Engineer: A phenylalanine on a helix of Saccharomyces cerevisiae transgelin sits at the centre of the site our nanobody covers.

The target sequence is: SYDKKADVTSLDEDLRQLRESKFSPEAIQNIKIWVYKSVLKEIAPPGDLLECLKDGTVLCKLANILYEADTGEANHISWKSSKMPFVQMDQISQFLSFSRKYGVPEDELFQTIDLFEKKDPAIVFQTLKSLSRYANKKHTDRFPVLGPQLSTKKPRPPVKSKPKHLQDGTGWSTFEYGYMKGASQATEGVVLGQRRDIV

The starting nanobody is: QWQLVESGGGLVQAGGSLRLSCTASGFAVGDYPMAWYRQTAGNEREWVAFIIRDGSTYYAKSVKGRFTISRDNAKNTVYLQMNSLKPEDTAVYYCATEGYDDEGEWREHWGQGTPVTVSS

Predicted starting complex, target first:
Amino acid sequence: SYDKKADVTSLDEDLRQLRESKFSPEAIQNIKIWVYKSVLKEIAPPGDLLECLKDGTVLCKLANILYEADTGEANHISWKSSKMPFVQMDQISQFLSFSRKYGVPEDELFQTIDLFEKKDPAIVFQTLKSLSRYANKKHTDRFPVLGPQLSTKKPRPPVKSKPKHLQDGTGWSTFEYGYMKGASQATEGVVLGQRRDIV
Amino acid sequence: QWQLVESGGGLVQAGGSLRLSCTASGFAVGDYPMAWYRQTAGNEREWVAFIIRDGSTYYAKSVKGRFTISRDNAKNTVYLQMNSLKPEDTAVYYCATEGYDDEGEWREHWGQGTPVTVSS
């Protein structure tokens, strides 16, 4: 909700808590499986997903596979395993630039520091979840969506909570249900996969 | 060969300003992320500021608000504008990048460093 009178600090805390509650350990594991097994076709390394993504290399590989599916061009983004922070952050930003062009709206994209400094882990997960929907829409037979939500359920009312000082953890995205419902239904019901066959 | 040459260091009083330059050859500065580091005696080099390919800039907490990194692609040069200098900013400042060189080797590339001394 857009409460113009809310205490900014209290509202920010409530939004962060809502985002954190959306990404249980199970949900995060499903994102990891989608990235590594479903798209990269690699064995996922052990450990925290954000640490696995921090140097930007996995994200660049992910972008390259999605780009290749659209265009036939392999290795669109050059990347290298590097310990230098500015190289790692540059690689993350290349993935974000790709994701923006791929169709992910700005309010669903994380900023580089959300991943690199762990400022907002939930928006990183939201970006990957959103990317999976666009990848599935473009190439339904090749890329599954994250989780069973889209395959089994009607759209649900998104919101519920009032701004509160609770320590439940999570954020609430401004791409909230109302912005997505028309696009989701229209694009899900129609066609986009056909157009991806162009060279 | 890829080379980075820093200049602009020197002695300055606290509260003053300096502008460091890093001129690159062998590659275009707009095609690679670029960073400034600094090193005090007996310590490891520490990150100060960097600019990545899309133009986004990032700063260490100790310099944020006082230092500005920028890039001029036409001059193939990266700058570090240092304002409100403090004695603790005294260090040798290095420019750095990482990328594939002309021989296809992935390398860290560092300049020789430019010393900055801030006196009280």

Analyst: That is the target's F86, numbering sequentially along each chain rather than by an antibody scheme. The binder's P33, A35, Y37 and F50 surround it. None of these binders has been made or tested, so every structure and binding effect is a prediction.

Engineer: The first trial is E to Y at position 98, in CDR3. The glutamate hydrogen bonds to the target's S82 and touches its M84 and V87. What's the binding verdict?

Analyst: Unfavorable: weaker predicted binding. The tyrosine meets the target's F86, V87 and D90 and hydrogen bonds to D90, while the binder's R53 loses its backbone hydrogen bond to that aspartate. The ring may be intruding on an existing polar pairing.

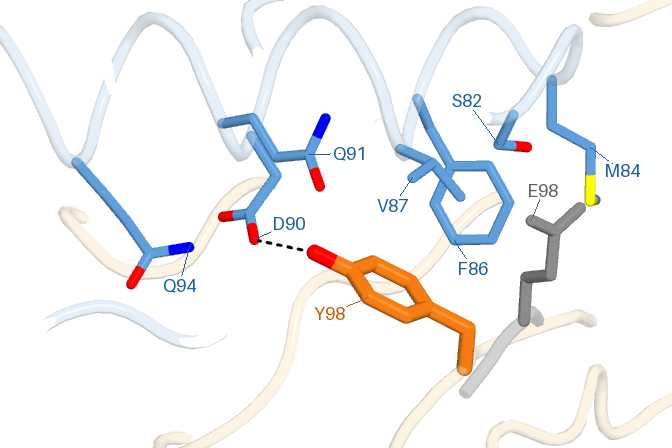
E to Y at position 98, with the old side chain gray, the new one orange, and target residues including F86, V87 and D90 blue. Each close-up shows one of several predicted models, with close polar atoms joined by dashes; the description keeps to bonds found in a majority of the models.

Engineer: W106 in CDR3 rests against the target's K80 and V87. W to E at position 106: good idea or bad idea?

Analyst: Neither, really. Predicted binding holds steady. The glutamate keeps K80 but loses V87, and the pose shifts, letting the binder's S56 hydrogen bond to the target backbone at G193 and Q194. The gains may offset the losses.

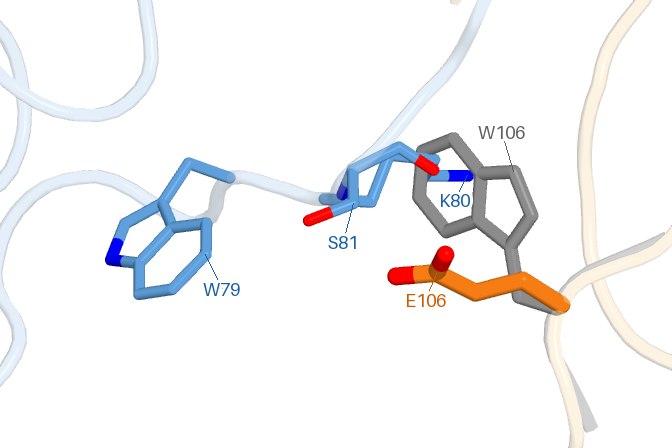
W to E at position 106 near target W79, K80 and S81, with the old binder laid onto the new pose.

Engineer: Say we replace that same tryptophan another way, W to P at position 106. Gain, loss, or no real change?

Analyst: No real change is predicted. Proline also keeps only K80, and the pose moves again, bringing the binder's F27 and Y32 into hydrogen bonds near the target's C-terminal end. The large ring seems dispensable.

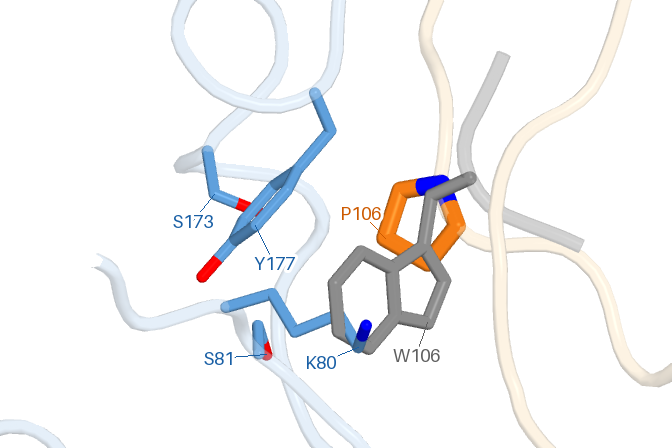
W to P at position 106 near target K80, S81, S173 and Y177, with the old binder laid onto the new pose.

Engineer: Back to the glutamate beside the target's S82, M84 and V87. Does E to R at position 98 make a weaker or stronger partner?

Analyst: Apparently neither, in the prediction. Arginine gives up the S82 hydrogen bond and lies against M84, F86 and V87. Reversing the charge matters little, which suggests that a negative charge isn't needed here.

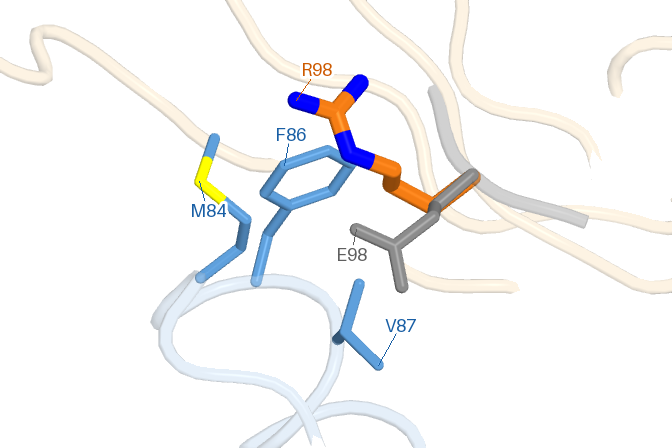
E to R at position 98 near target M84, F86 and V87, with the old binder laid onto the new pose.

Engineer: Does W to D at position 106, removing the ring from the target's K80 and V87, leave binding unchanged?

Analyst: Yes, essentially unchanged, as modelled. The aspartate loses V87, but both it and the binder's E98 form salt bridges with K80. Exposed charge pairs often gain little because water competes for them, which may apply here.

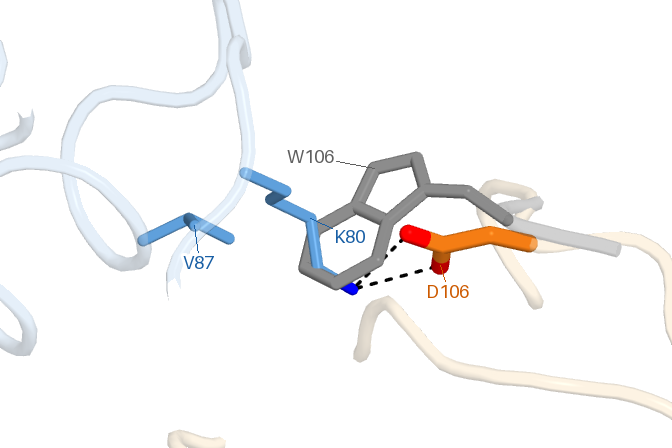
W to D at position 106, with target K80 and V87.

Engineer: E103 in CDR3 has no steady contact with the target. What's the verdict on E to D at position 103?

Analyst: Indifferent: no real change in predicted binding. The shorter acid finds no steady partner either, and the binder's R53 slips off the target's Q94 at no evident cost. The starting design remains the running best.

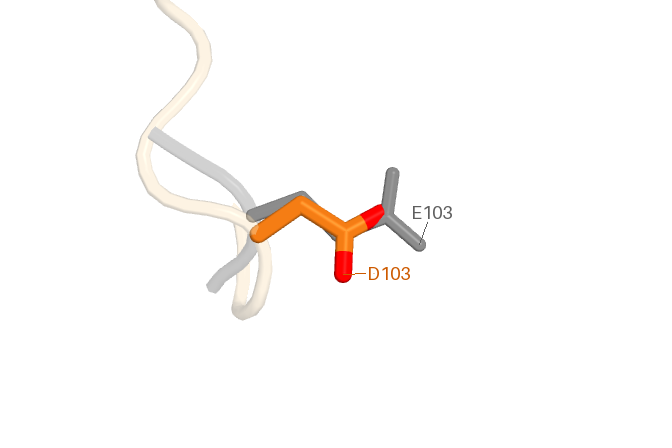
E to D at position 103, with no target residue close enough to draw.

Engineer: Y32 in CDR1 also lacks a steady target contact. Y to H at position 32: good idea or bad?

Analyst: Good idea: predicted affinity rises, and H32 joins the running best. Histidine makes no steady contact either, so the contacts don't explain the gain. An effect on the loop carrying the binder's P33 is one guess.

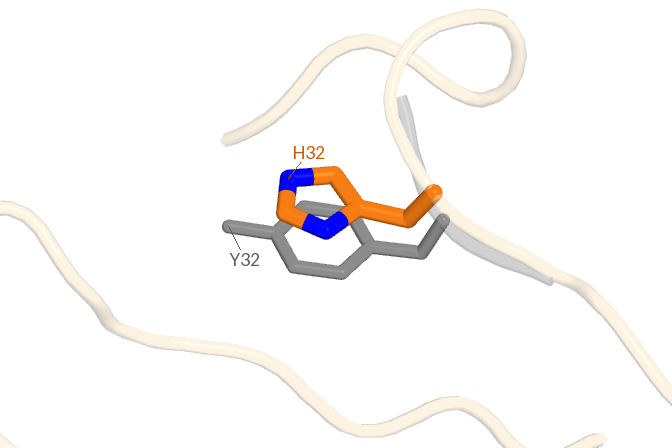
Y to H at position 32, with no target residue close enough to draw.

Engineer: Say we add E to W at position 108, where the CDR3 glutamate touches the target's M84. Gain, loss, or no real change?

Analyst: A predicted loss. Tryptophan reaches both M84 and F86, but the binder's Y37 comes off F86, and its E98 and W110 come off M84. The bulky ring probably displaces neighbours that already cover this patch.

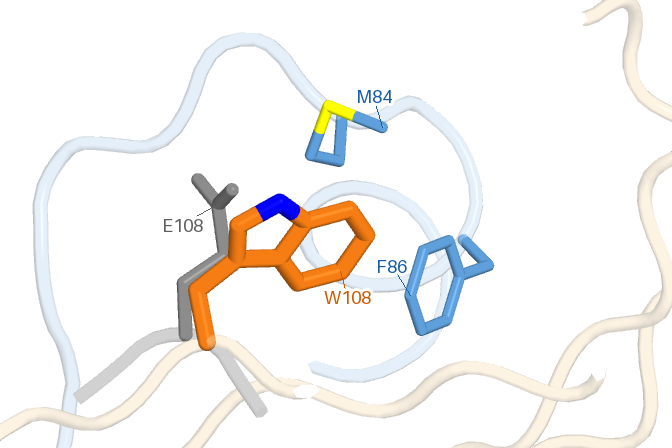
E to W at position 108, with target M84 and F86.

Engineer: T97 in CDR3 only grazes the target's F86. Is the variant with T to M at position 97 a weaker or stronger partner?

Analyst: Probably weaker, though the prediction leaves some doubt. Methionine still only grazes F86, and contacts rearrange elsewhere, with the binder's Y58 leaving the target's I113. No clear cause stands out, and threonine stays.

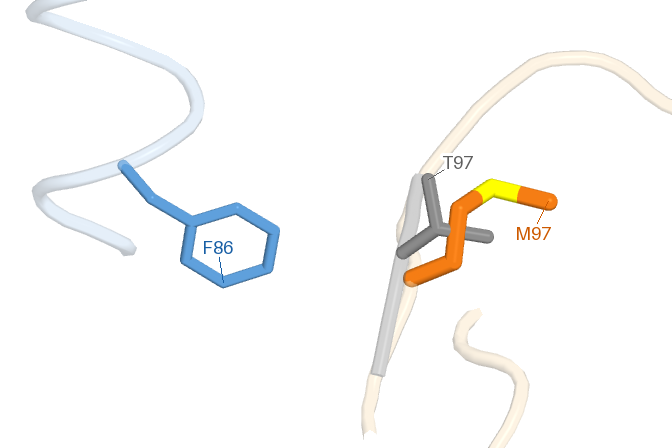
T to M at position 97, with target F86.

Engineer: M34 in CDR1 likewise just brushes the target's F86. Does M to A at position 34 leave binding unchanged?

Analyst: No, predicted binding goes down sharply. Alanine brushes F86 too, but the pose shifts: the binder's F50 leaves the target's P85, and its R53 loses both packing and the backbone hydrogen bond with the target's D90. Position 34 usually points into a nanobody's core, so alanine may be too small to support CDR1.

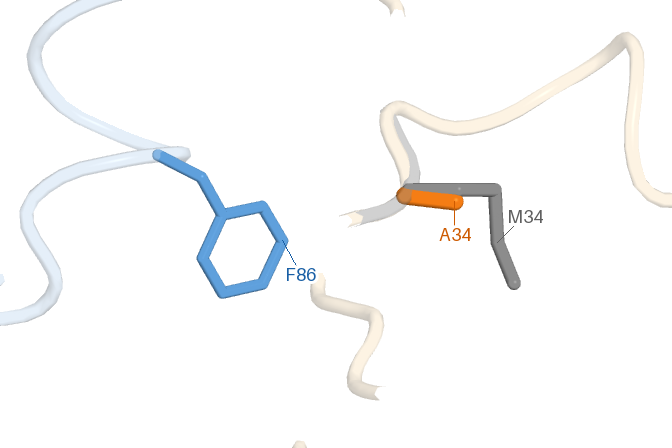
M to A at position 34 near target F86, with the old binder laid onto the new pose.

Engineer: What's the verdict on E to M at position 98? The glutamate still bonds to the target's S82 and touches its M84 and V87.

Analyst: Favorable: slightly stronger predicted binding, so M98 joins H32 in the running best. Methionine lies across M84, F86 and V87, although the S82 bond goes and the binder's E108 leaves M84. Arginine reaches the same residues without a gain, so a flexible chain with no charge probably suits this greasy patch better.

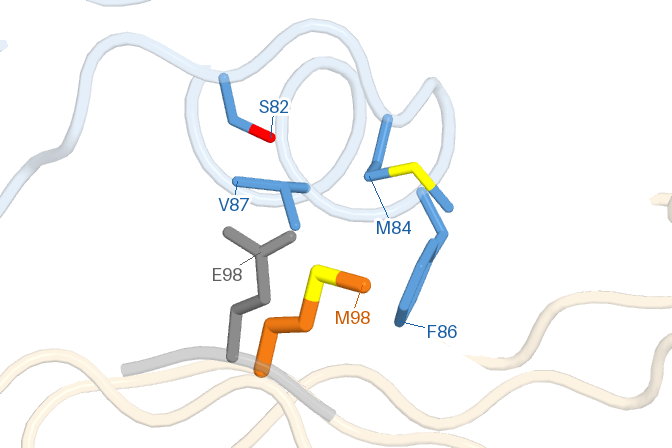
E to M at position 98, with target S82, M84, F86 and V87.

Engineer: F50 in CDR2 sits against the target's P85, F86 and M89. F to W at position 50: good idea or bad?

Analyst: Neither, really. Computed binding holds steady, and phenylalanine stays. Tryptophan covers the same residues, so the larger ring seems to fit without adding anything useful.

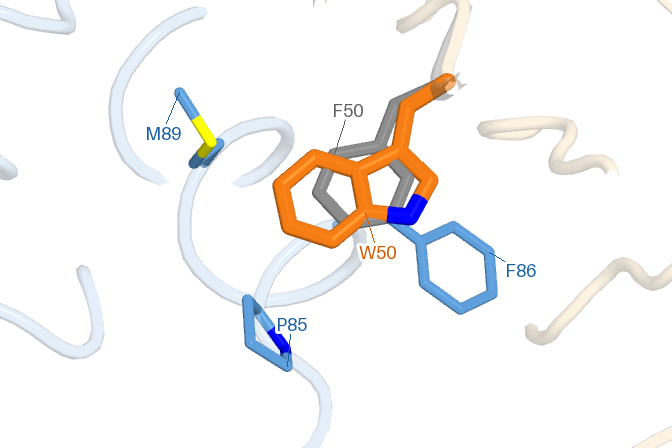
F to W at position 50, with target P85, F86 and M89.

Engineer: Say we make Y to F at position 58, where the CDR2 tyrosine leans on the target's M89 and I113. Gain, loss, or no real change?

Analyst: No real change is expected, so tyrosine stays. Phenylalanine keeps both contacts and adds the target's T112, while the binder's F50 loses M89. The hydroxyl appears to contribute little.

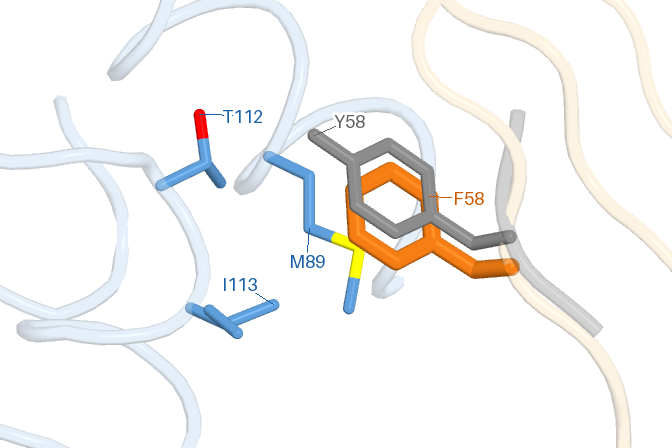
Y to F at position 58, with target M89, T112 and I113.

Engineer: I52 in CDR2 touches the target's M89 and D90. Does I to L at position 52 give a weaker or stronger partner?

Analyst: Apparently neither, as predicted, and the mutation isn't kept. Leucine meets the same residues. The two side chains match in size and differ in branching, which this spot seems to tolerate.

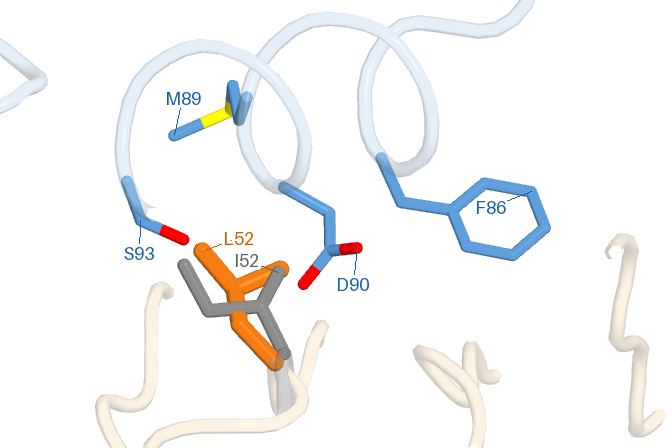
I to L at position 52, with target F86, M89, D90 and S93.

Engineer: The binder's M98 now spans the target's M84, F86 and V87. Does M to Y at position 98 leave binding unchanged?

Analyst: No, modelled binding falls a long way. Tyrosine again abandons M84, touches F86 and V87, and hydrogen bonds to the target's D90. The binder's R53 loses the target's Q94, and its W106 loses V87. Both tyrosine trials disturb R53, suggesting that the rigid ring reaches too far toward D90 and its new hydrogen bond can't repay the cost.

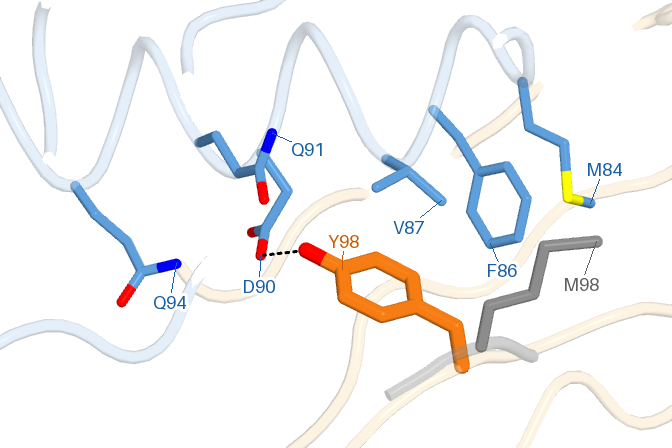
M to Y at position 98, with target residues including M84, F86, V87 and D90.

Engineer: What's the verdict on Y to Q at position 58, replacing the ring beside the target's M89 and I113?

Analyst: Unfavorable: slightly weaker predicted binding. Glutamine holds on to M89 but loses I113, while the binder's D54 gains a hydrogen bond to the target's S93. A slim polar chain probably covers these hydrophobic residues less well than a ring.

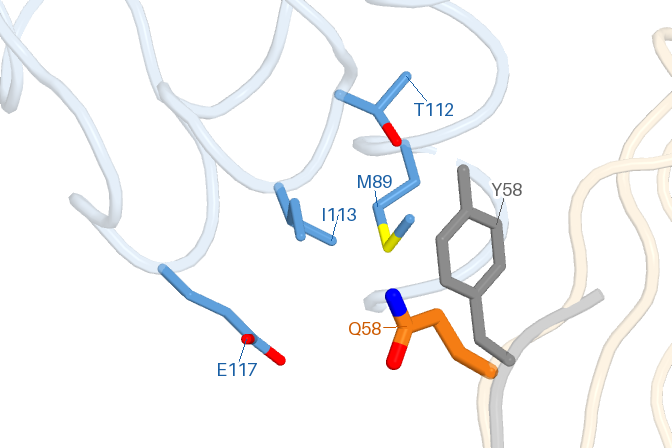
Y to Q at position 58, with target M89, T112, I113 and E117.

Engineer: Back to the CDR1 methionine that skims the target's F86. M to N at position 34: good idea or bad?

Analyst: Good idea: predicted affinity rises, and N34 enters the running best alongside H32 and M98. Asparagine also just skims F86, so the contacts offer no explanation. Perhaps it supports the loop in a favorable shape, using bulk or polar groups that alanine lacks.

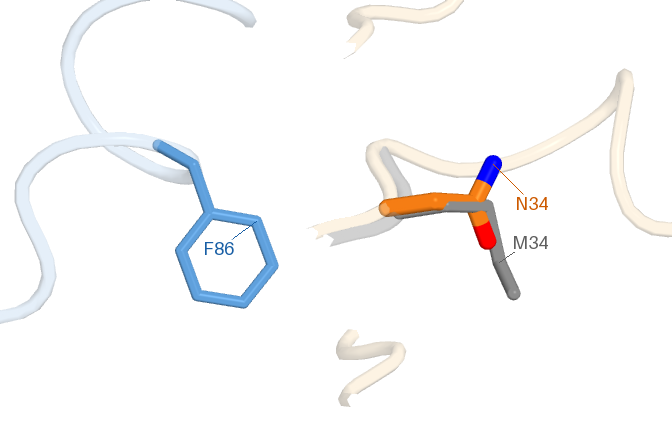
M to N at position 34, with target F86.

Engineer: Say we put in Y to T at position 58, where tyrosine still meets the target's M89 and I113. Gain, loss, or no real change?

Analyst: A predicted loss. Threonine hardly reaches the target's M89 and E117 and misses I113. The binder's F50 also loses M89, and its Y37 and W110 lose the target's M84. Phenylalanine holds level, glutamine slips slightly and threonine plainly falls, so reach and hydrophobic surface probably matter here.

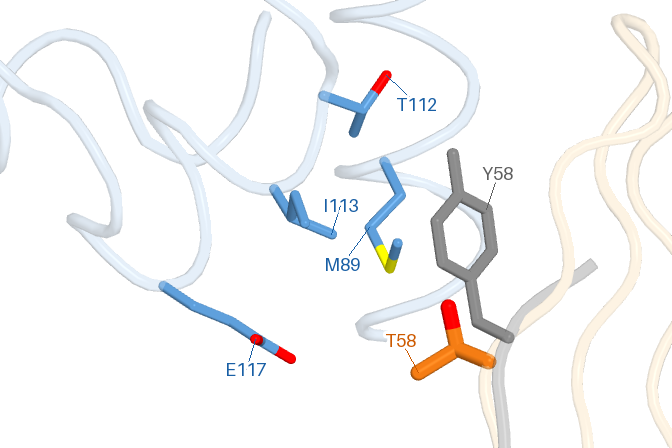
Y to T at position 58, with target M89, T112, I113 and E117.

Engineer: Which design is best overall?

Analyst: The one carrying Y to H at position 32, M to N at position 34 and E to M at position 98. It is predicted to bind far better than the start, with a confidently modelled interface.

Its sequence is: QWQLVESGGGLVQAGGSLRLSCTASGFAVGDHPNAWYRQTAGNEREWVAFIIRDGSTYYAKSVKGRFTISRDNAKNTVYLQMNSLKPEDTAVYYCATMGYDDEGEWREHWGQGTPVTVSS

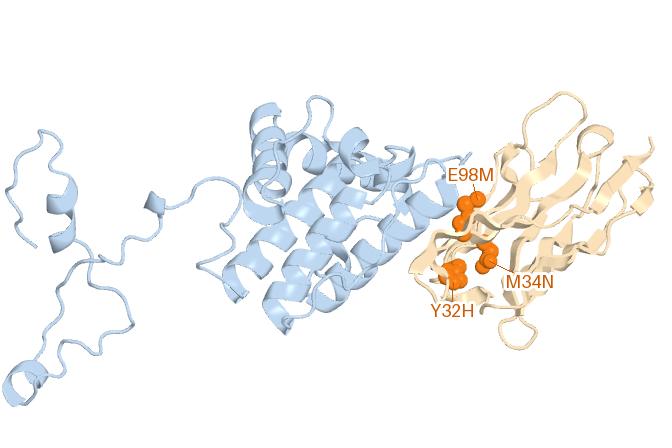
The final complex, with the target pale blue, the binder pale orange and the side chains that differ from the start as orange spheres.

Engineer: So what does this target want from a binder?

Analyst: The predictions favor a hydrophobic cradle for the target's F86, built from the binder's P33, A35, Y37, F50 and M98, with Y37, M98 and W110 also covering the target's M84. Position 98 does best with a flexible, uncharged chain. Beside the target's M89, they favor an aromatic ring at binder position 58, and accept F or W at 50 and I or L at 52.

The binder's R53 supplies a salt bridge and a backbone hydrogen bond to the target's D90, and its Y100 lies along the target's S78 to K80, though no trial varies either. Position 106 is tolerant. In CDR1, histidine at 32 and asparagine at 34 are favored despite little or no direct contact.

The predictions argue against tyrosine at 98, tryptophan at 108, alanine at 34, threonine or, more mildly, glutamine at 58, and probably methionine at 97. Around the target's F86, they favor side chains that fit without crowding their neighbours.